Student: The target is CciR from Burkholderiaceae: MAYLISAQFHFELHRLALVPSRRAAHLLTPRQLECLTWVARGKTSAEIGEILGCSRYTVDYHIEEAMEALNIRSRTAAAVHATVQGIIKP

The starting design is an 89-residue minibinder: MSAEERAAYRVERFVDAHPKYFSENDKEGVRLLINGTEEATDKFVQKHLGVANKAAFIKMMFFNMEMVERREARKAAGEEDDDDDDDDN

Predicted structure:
């Protein structure tokens, strides 16, 4: 009795609970990933804008959207988190 | 005129009044927003500005306009050297 209930519960929990945090990269756009990668490399938004051909404000927009998607309130913390979790490879 | 059309013209007027704060890609996106097809606008902003579509581009531009307004307010308050000193980190 307990084995069958536990096995069914384990199978359902496994099916629902195995979304790794490293797959959070699917929640970020390619541009957001790119901007965080440059942040992790120590670039300012102005420098990133020169690299990508957009204004620093467009870069800031993408970083803020990435921070919101990750639920992280600091651009440095977002870049560290993304690196540690394998979301980006700086 | 729809709310989106009004927003688009507000973006255009702001960019025209503050050209030094916007990239050539921002300006081309605005030109397409006003004069282009939705398909052409969506493709351009996706490729060059990294936003999904026209609506997302307008949202981004309002964010950018707010940041430009804040920078202009700092300059008007006598913060003379902060136009190059914004620290991104």
């Amino acid at each position: 009795m307990a084995y069958l209930i536990s096995a069914q519960f384990h199978f359902e929990l496994h099916r629902l609970a195995l979304v790794p945090s490293r797959r959070a990269a699917h929640l970020l756009t390619p541009r957001q990933l790119e901007c965080l990668t440059w942040v992790a490399r120590g670039k300012t938004s102005a420098e990133i804008g020169e690299i990508l051909g957009c204004s620093r404000y467009t870069v800031d927009y993408h970083i803020e959207e990435a921070m919101e998607a990750l639920n992280i309130r600091s651009r440095t913390a977002a870049a560290v988190h993304a690196t540690v979790q394998g979301i980006i490879k700086p | 005129m729809s709310a989106e059309e009004r927003a688009a013209y507000r973006v255009e007027r702001f960019v025209d009044a503050h050209p030094k704060y916007f990239s050539e890609n921002d300006k081309e996106g605005v030109r397409l927003l006003i004069n282009g097809t939705e398909e052409a606008t969506d493709k351009f902003v996706q490729k060059h500005l990294g936003v999904a579509n026209k609506a997302a581009f307008i949202k981004m531009m309002f964010f950018n306009m707010e940041m430009v307004e804040r920078r202009e307010a700092r300059k008007a308050a006598g913060e003379e050297d902060d136009d190059d000193d914004d620290d991104d980190n």

How does it sit on the target?

Tutor: The structures and binding changes here are all computed, with none confirmed by measurement. The binder's fourth helix lays Met60, Phe63, Asn64, Met67 and Val68 across a patch around target Tyr57, Thr58 and Tyr61, while its Lys59 pairs with target Glu65. From the binder's second helix, Asp26 hydrogen-bonds to target Ser55 and Thr58. In its acidic tail, Asp86 forms a salt bridge with target Arg56.

Student: With that as the reference, what does the binder mutation Met60Trp do?

Tutor: It is predicted to be very harmful. Methionine rests against target Thr58 and Tyr61, whereas the tryptophan design has no reliable placement. The rigid double ring is probably too bulky here.

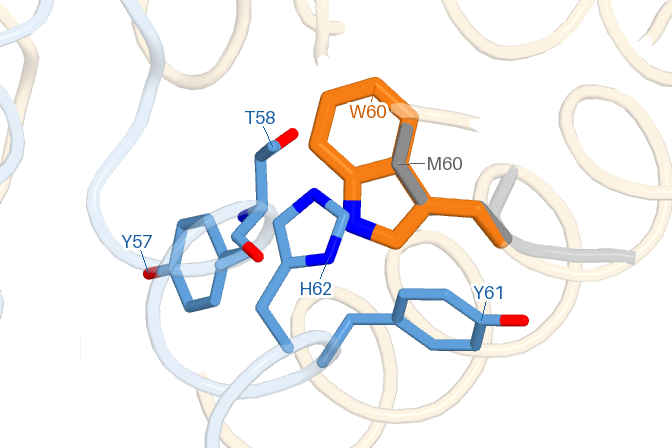
Met60Trp overlaid on the reference pose, with the old side chain gray, the new one orange, and target Tyr57, Thr58, Tyr61 and His62 blue. Throughout, dashed lines are the polar contacts of just the one model drawn; the description keeps to bonds found in a majority of the models.

Student: What about Asp26Met with Arg71Lys?

Tutor: Predicted binding is far weaker, with no convincing pose. Methionine cannot replace aspartate's hydrogen bonds to target Ser55 and Thr58, while lysine keeps the positive charge that lay near target Arg56. That makes position 26 the likelier cause, though the pair cannot prove it.

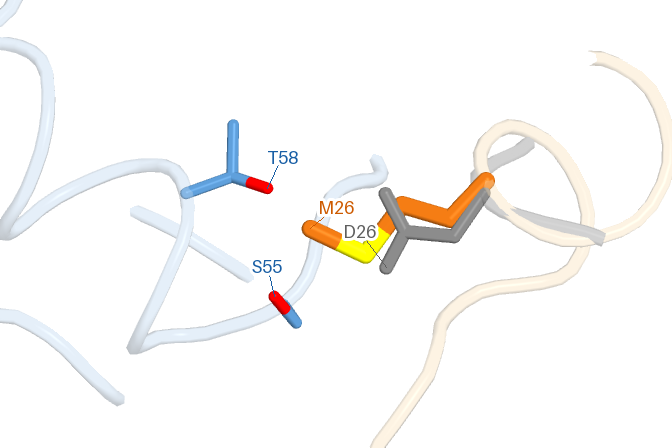
Asp26Met overlaid on the reference pose, beside target Ser55 and Thr58.

Student: And Met60Ile with Asp86Gln?

Tutor: The modelled interaction gets weaker. Isoleucine still meets target Thr58 and Tyr61, but glutamine gives up the salt bridge to target Arg56. Although backbone hydrogen bonds appear elsewhere, binder Asp26 loses its bonds to both target hydroxyls, and binder Tyr21 leaves target Tyr57. Either mutation could be responsible.

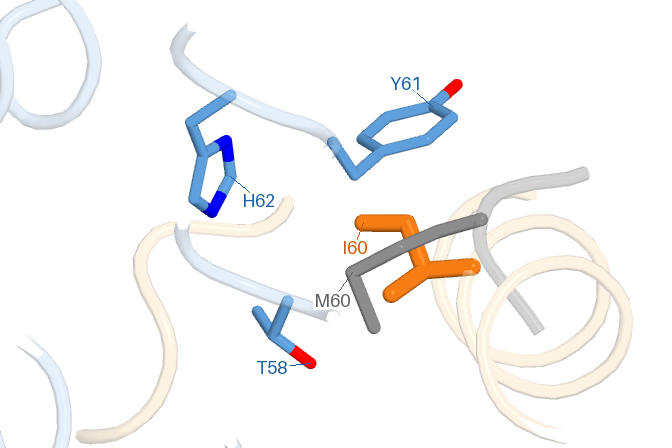
Met60Ile beside target Thr58, Tyr61 and His62.

Student: How do Asp26Arg and Asn89Arg fare?

Tutor: They are predicted to destabilize the complex severely, leaving its arrangement uncertain. Binder Asn89 only grazed target Arg75 and Thr76. The greater loss is plausibly at 26, where a long positive side chain replaces a hydrogen-bond acceptor.

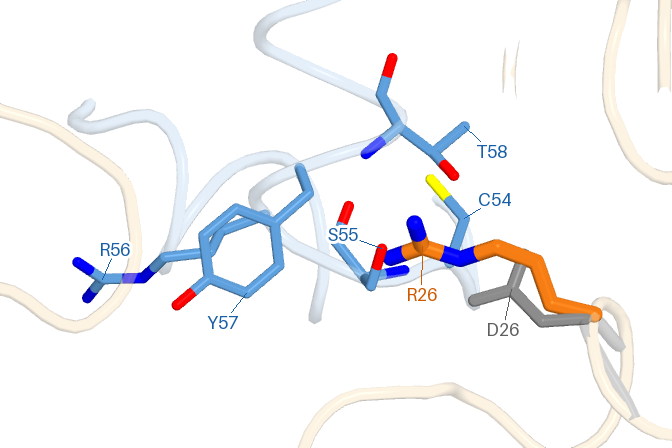
Asp26Arg overlaid on the reference pose, near target Cys54 through Thr58.

Student: What happens with Lys59Leu?

Tutor: This mutation alone is predicted to diminish binding greatly, and no dependable pose emerges. Leucine cannot form lysine's salt bridge with target Glu65, which suggests that this charge pair helps anchor the fourth helix.

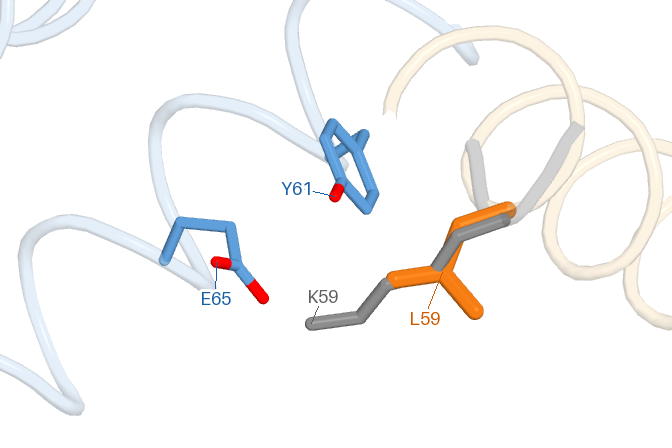
Lys59Leu overlaid on the reference pose, near target Tyr61 and Glu65.

Student: What about Tyr21Val with Phe63Trp?

Tutor: The pair is predicted to boost binding, and this design becomes the reference. Valine keeps the binder loop against target Tyr57, and tryptophan covers target Asp60, Tyr61 and Glu64, as phenylalanine did. Binder Asp84 also gains a salt bridge to target Arg56. The broader ring may cover its patch better, but neither mutation can be credited separately.

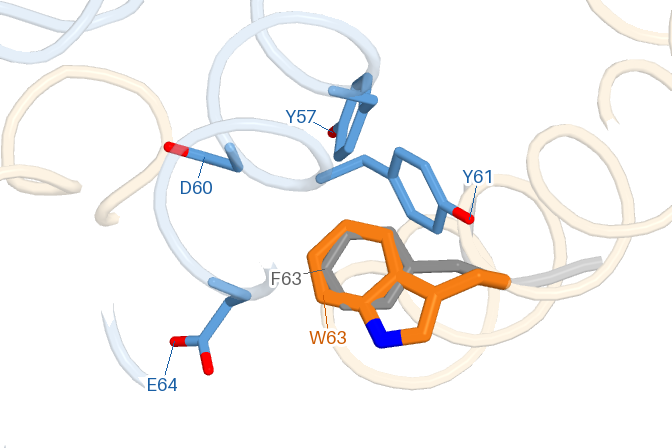
Phe63Trp beside target Tyr57, Asp60, Tyr61 and Glu64.

Student: And Asn64Leu?

Tutor: Predicted binding is much weaker, and the binder cannot be placed with confidence. Asparagine lies against target Tyr57 while hydrogen-bonding to target Thr58. Leucine is similar in size but lacks the amide, so that polar bond probably matters.

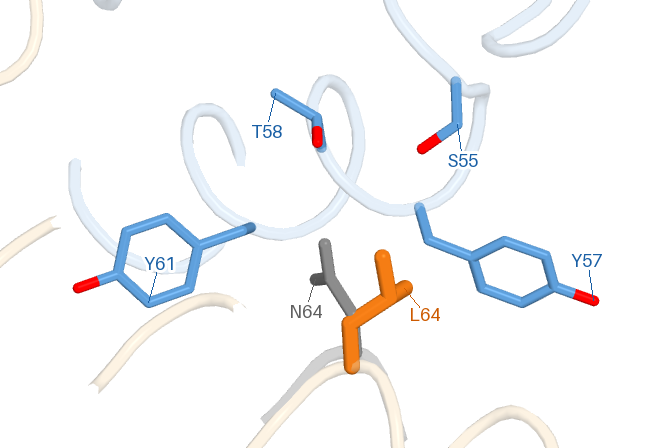
Asn64Leu overlaid on the reference pose, near target Ser55, Tyr57, Thr58 and Tyr61.

Student: What does Val68Leu do?

Tutor: It is predicted to be harmful. Both side chains reach target Tyr57 from the fourth helix, so the contacts do not explain the difference.

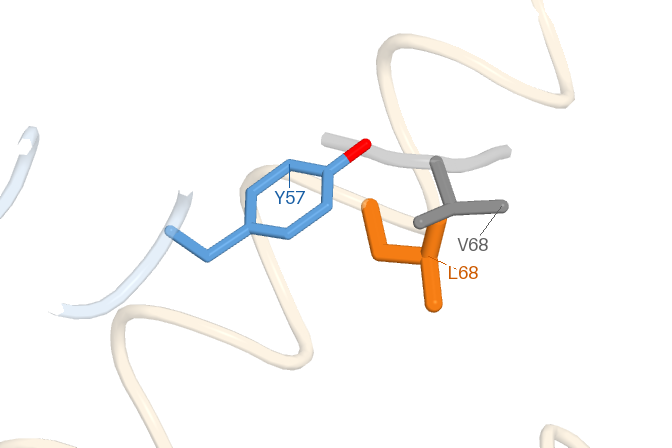
Val68Leu beside target Tyr57.

Student: How about Asp26Tyr?

Tutor: The modelled interaction gets far weaker, with no trustworthy pose. In the reference, aspartate bonds to the backbone of target Ser55 and the hydroxyls of target Ser55 and Thr58. A bulky phenol presumably cannot gather those donors as a carboxylate does.

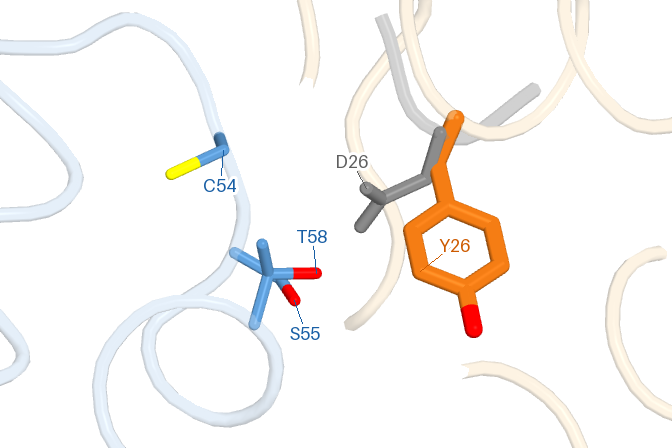
Asp26Tyr overlaid on the reference pose, near target Cys54, Ser55 and Thr58.

Student: And Arg71Ile with Asp87Leu?

Tutor: Together they are predicted to diminish binding. Isoleucine removes a positive charge near target Arg56, but trades arginine's hydrogen bond to target Tyr57 for simple packing. In the tail, aspartate lay against target Thr44 and Arg75, whereas leucine only brushes the latter. These losses may outweigh any relief from repulsion.

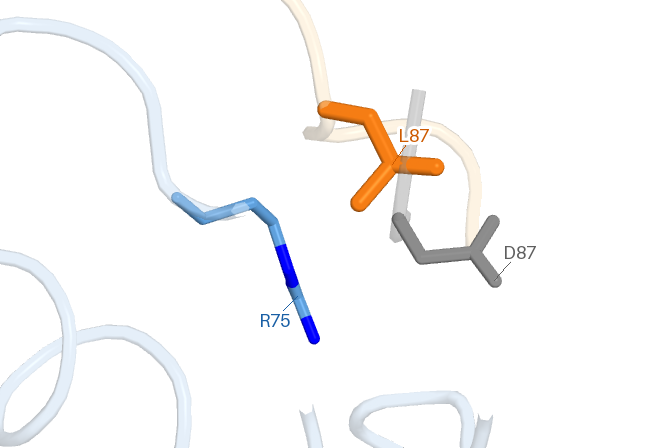
Asp87Leu near target Arg75, with the old binder overlaid on the new pose.

Student: What happens with Asp26Glu?

Tutor: It is predicted to stabilize the complex and is carried into the new reference. Glutamate keeps the hydrogen bonds to target Ser55 and Thr58 and adds packing against target Cys54 and Ser55. Binder Ser23 also gains a bond to the backbone of target Gly53. The extra methylene seems to improve the fit while preserving the carboxylate that methionine, arginine and tyrosine lack.

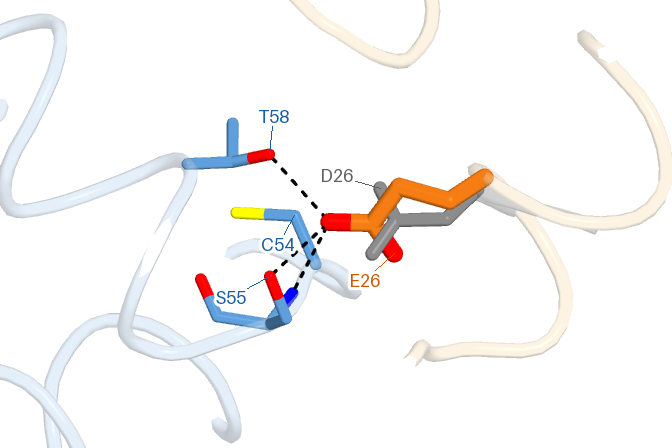
Asp26Glu beside target Cys54, Ser55 and Thr58.

Student: How does Met60Phe fare?

Tutor: Predicted binding is far weaker. The ring still contacts target Thr58 and Tyr61, but binder Asn64 loses its hydrogen bond to target Thr58, and binder Lys47 its backbone bond to target Arg31. A stiff ring may displace neighbours that flexible methionine accommodates.

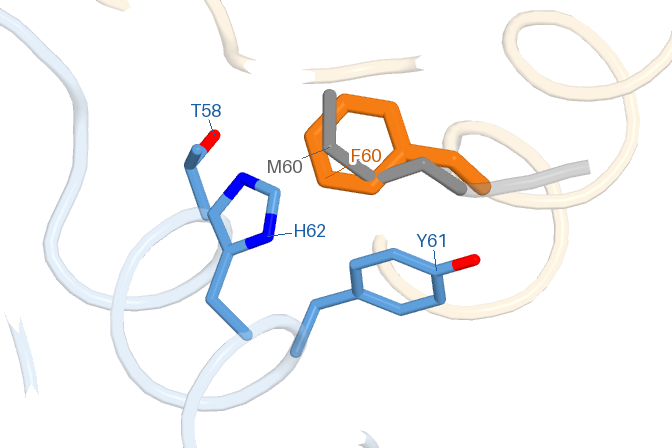
Met60Phe beside target Thr58, Tyr61 and His62.

Student: And Leu49Phe?

Tutor: It is predicted to be harmless but no gain, so the reference stands. This third-helix position keeps its backbone hydrogen bond to target His62, which needs no particular side chain. The ring adds contact with target Cys54, to no evident benefit.

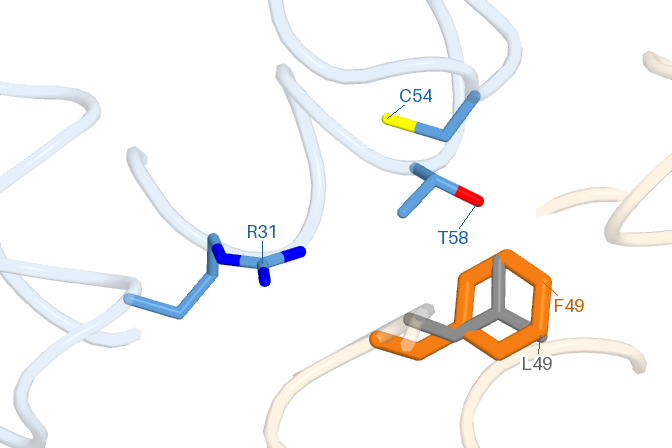
Leu49Phe near target Arg31, Cys54 and Thr58.

Student: What about Arg71Tyr with Asn89Arg?

Tutor: Predicted binding is about the same, and neither is kept. Tyrosine removes the like charge near target Arg56 and only skims target Tyr57. The previously free end of the tail now puts a positive charge near target Arg75. The effects might cancel, or both might be small.

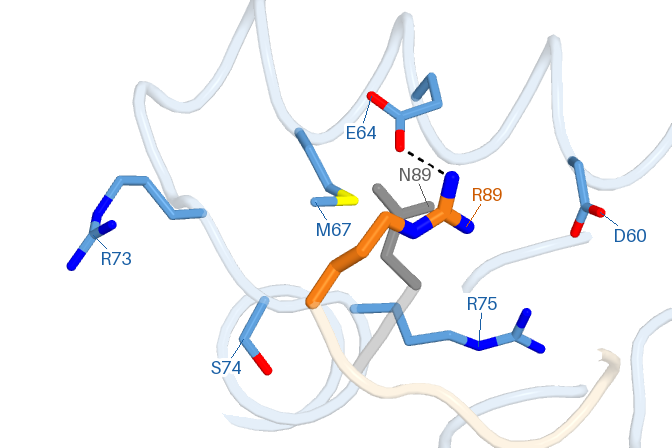
Asn89Arg with target Asp60, Glu64, Met67, Arg73, Ser74 and Arg75.

Student: What do Glu26Asp and Asp86Gly do?

Tutor: They are predicted to destabilize the complex. Aspartate keeps the bonds to the target hydroxyls, but loses glutamate's packing and its bond to the backbone of target Ser55. Binder Ser23 also releases target Gly53. Position 86 has no lasting contact before or after, although binder Asp85 now pairs with target Arg56 and approaches the like-charged target Asp60. Given the earlier single mutation, shortening residue 26 is the likely cause.

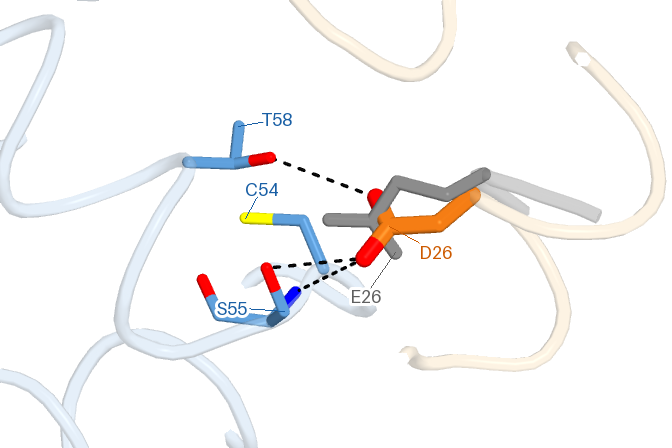
Glu26Asp beside target Cys54, Ser55 and Thr58.

Student: And His48Leu with Val68Phe?

Tutor: The modelled interaction is essentially unchanged, so the reference stays. Histidine only grazed target Arg31 and Leu52. Leucine makes a backbone bond to that arginine as binder Lys47 loses its own, perhaps an even exchange. Phenylalanine, like valine, rests on target Tyr57.

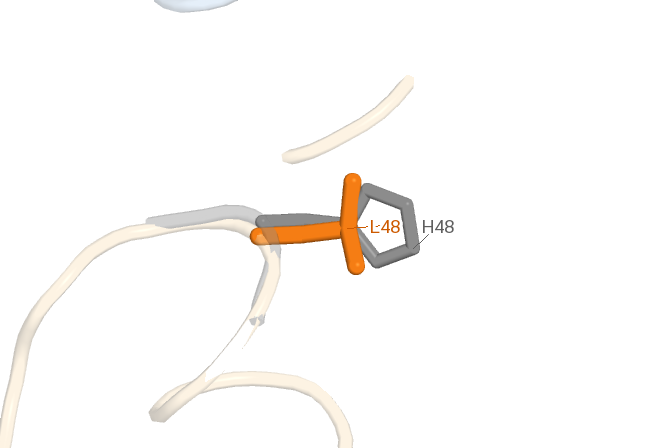
His48Leu, with no target residue near enough to be drawn.

Student: How about Asp85Asn?

Tutor: It is predicted to be harmless, with no advantage to carry forward. A faint contact with target Arg56 disappears, while binder Asp83 settles against that arginine and binder Asp84 against target Thr44. Neighbouring aspartates may stand in for one another.

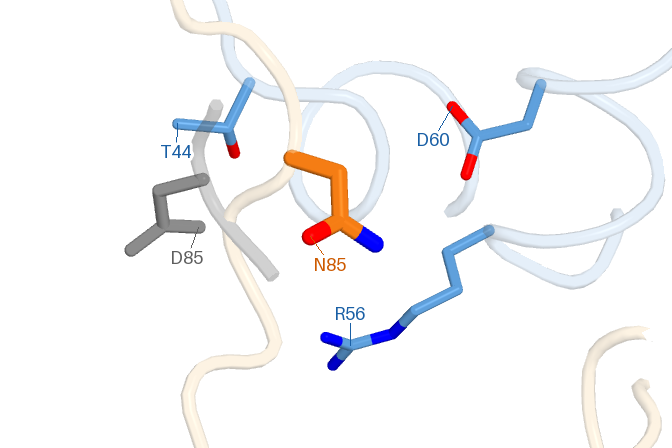
Asp85Asn near target Thr44, Arg56 and Asp60.

Student: And Asp85Thr?

Tutor: Predicted binding hardly moves, and the reference remains. Threonine swaps a glancing contact with target Arg56 for one with target Arg75, suggesting that this tail position contributes little.

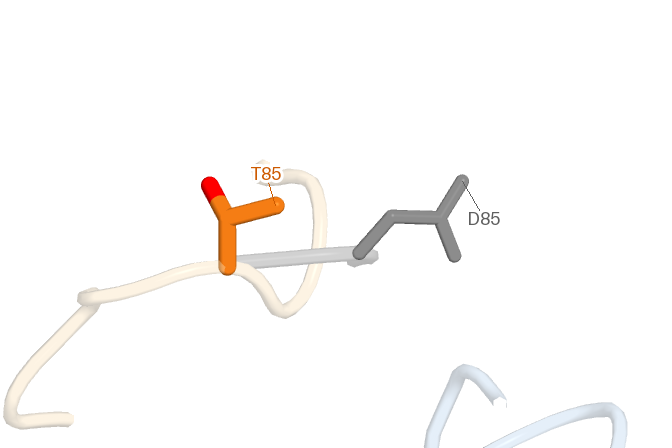
Asp85Thr with the old binder overlaid on the new pose and no target residue near enough to be drawn.

Student: What about Met60His with Asp88Asn?

Tutor: The combination is predicted to be harmful. Histidine retains contact with target Thr58 and Tyr61 and even hydrogen-bonds to the threonine, but asparagine loses the tail's bond to target Thr76. Binder Arg71 and Asp85 gain contacts with target Tyr57 and Arg56 respectively, while binder Lys47 releases target Arg31. A poorly fitting ring or a loosened tail could each explain it.

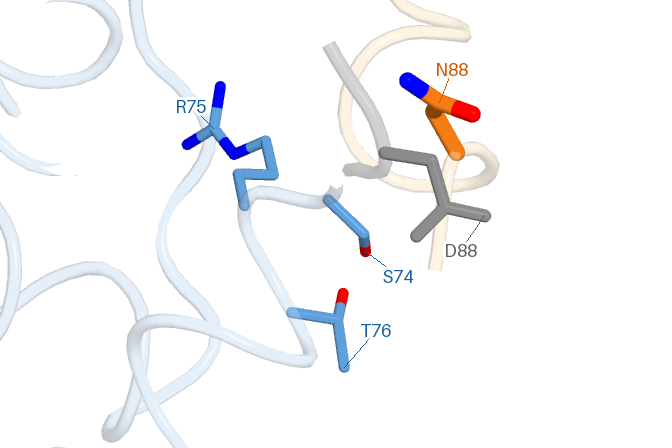
Asp88Asn near target Ser74, Arg75 and Thr76.

Student: Which design comes out best overall?

Tutor: The one carrying Tyr21Val, Asp26Glu and Phe63Trp. Its predicted binding is stronger than the starting design's, and its interface is modelled with confidence.

Its sequence is: MSAEERAAYRVERFVDAHPKVFSENEKEGVRLLINGTEEATDKFVQKHLGVANKAAFIKMMFWNMEMVERREARKAAGEEDDDDDDDDN

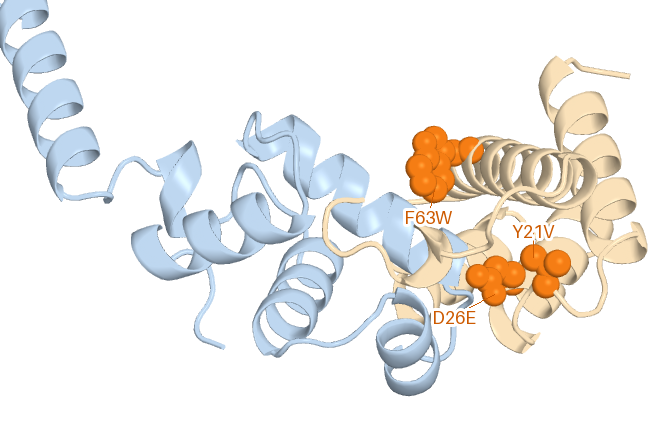
The final complex, with the target pale blue, the binder pale orange, and the Tyr21Val, Asp26Glu and Phe63Trp side chains as orange spheres.

Student: So what does this target want from a binder?

Tutor: The predictions favor a largely hydrophobic helix face over target Tyr57, Thr58 and Tyr61, with flexible methionine at binder position 60 and tryptophan at 63, the latter supported only alongside valine at 21. They also favor polar anchors: a carboxylate at 26, preferably glutamate, for target Ser55 and Thr58; lysine at 59 for target Glu65; and asparagine at 64 for target Thr58.

Binder positions 48, 49 and 85 appear more tolerant, while 68 gives mixed results that size alone does not explain. The tail's acids at 87 and 88 may be worth keeping near target Arg75 and Thr76, though that evidence comes from paired mutations. The predictions argue against leucine at 68, and most strongly against large aromatic rings at 60 or giving up the polar anchors at 26, 59 and 64.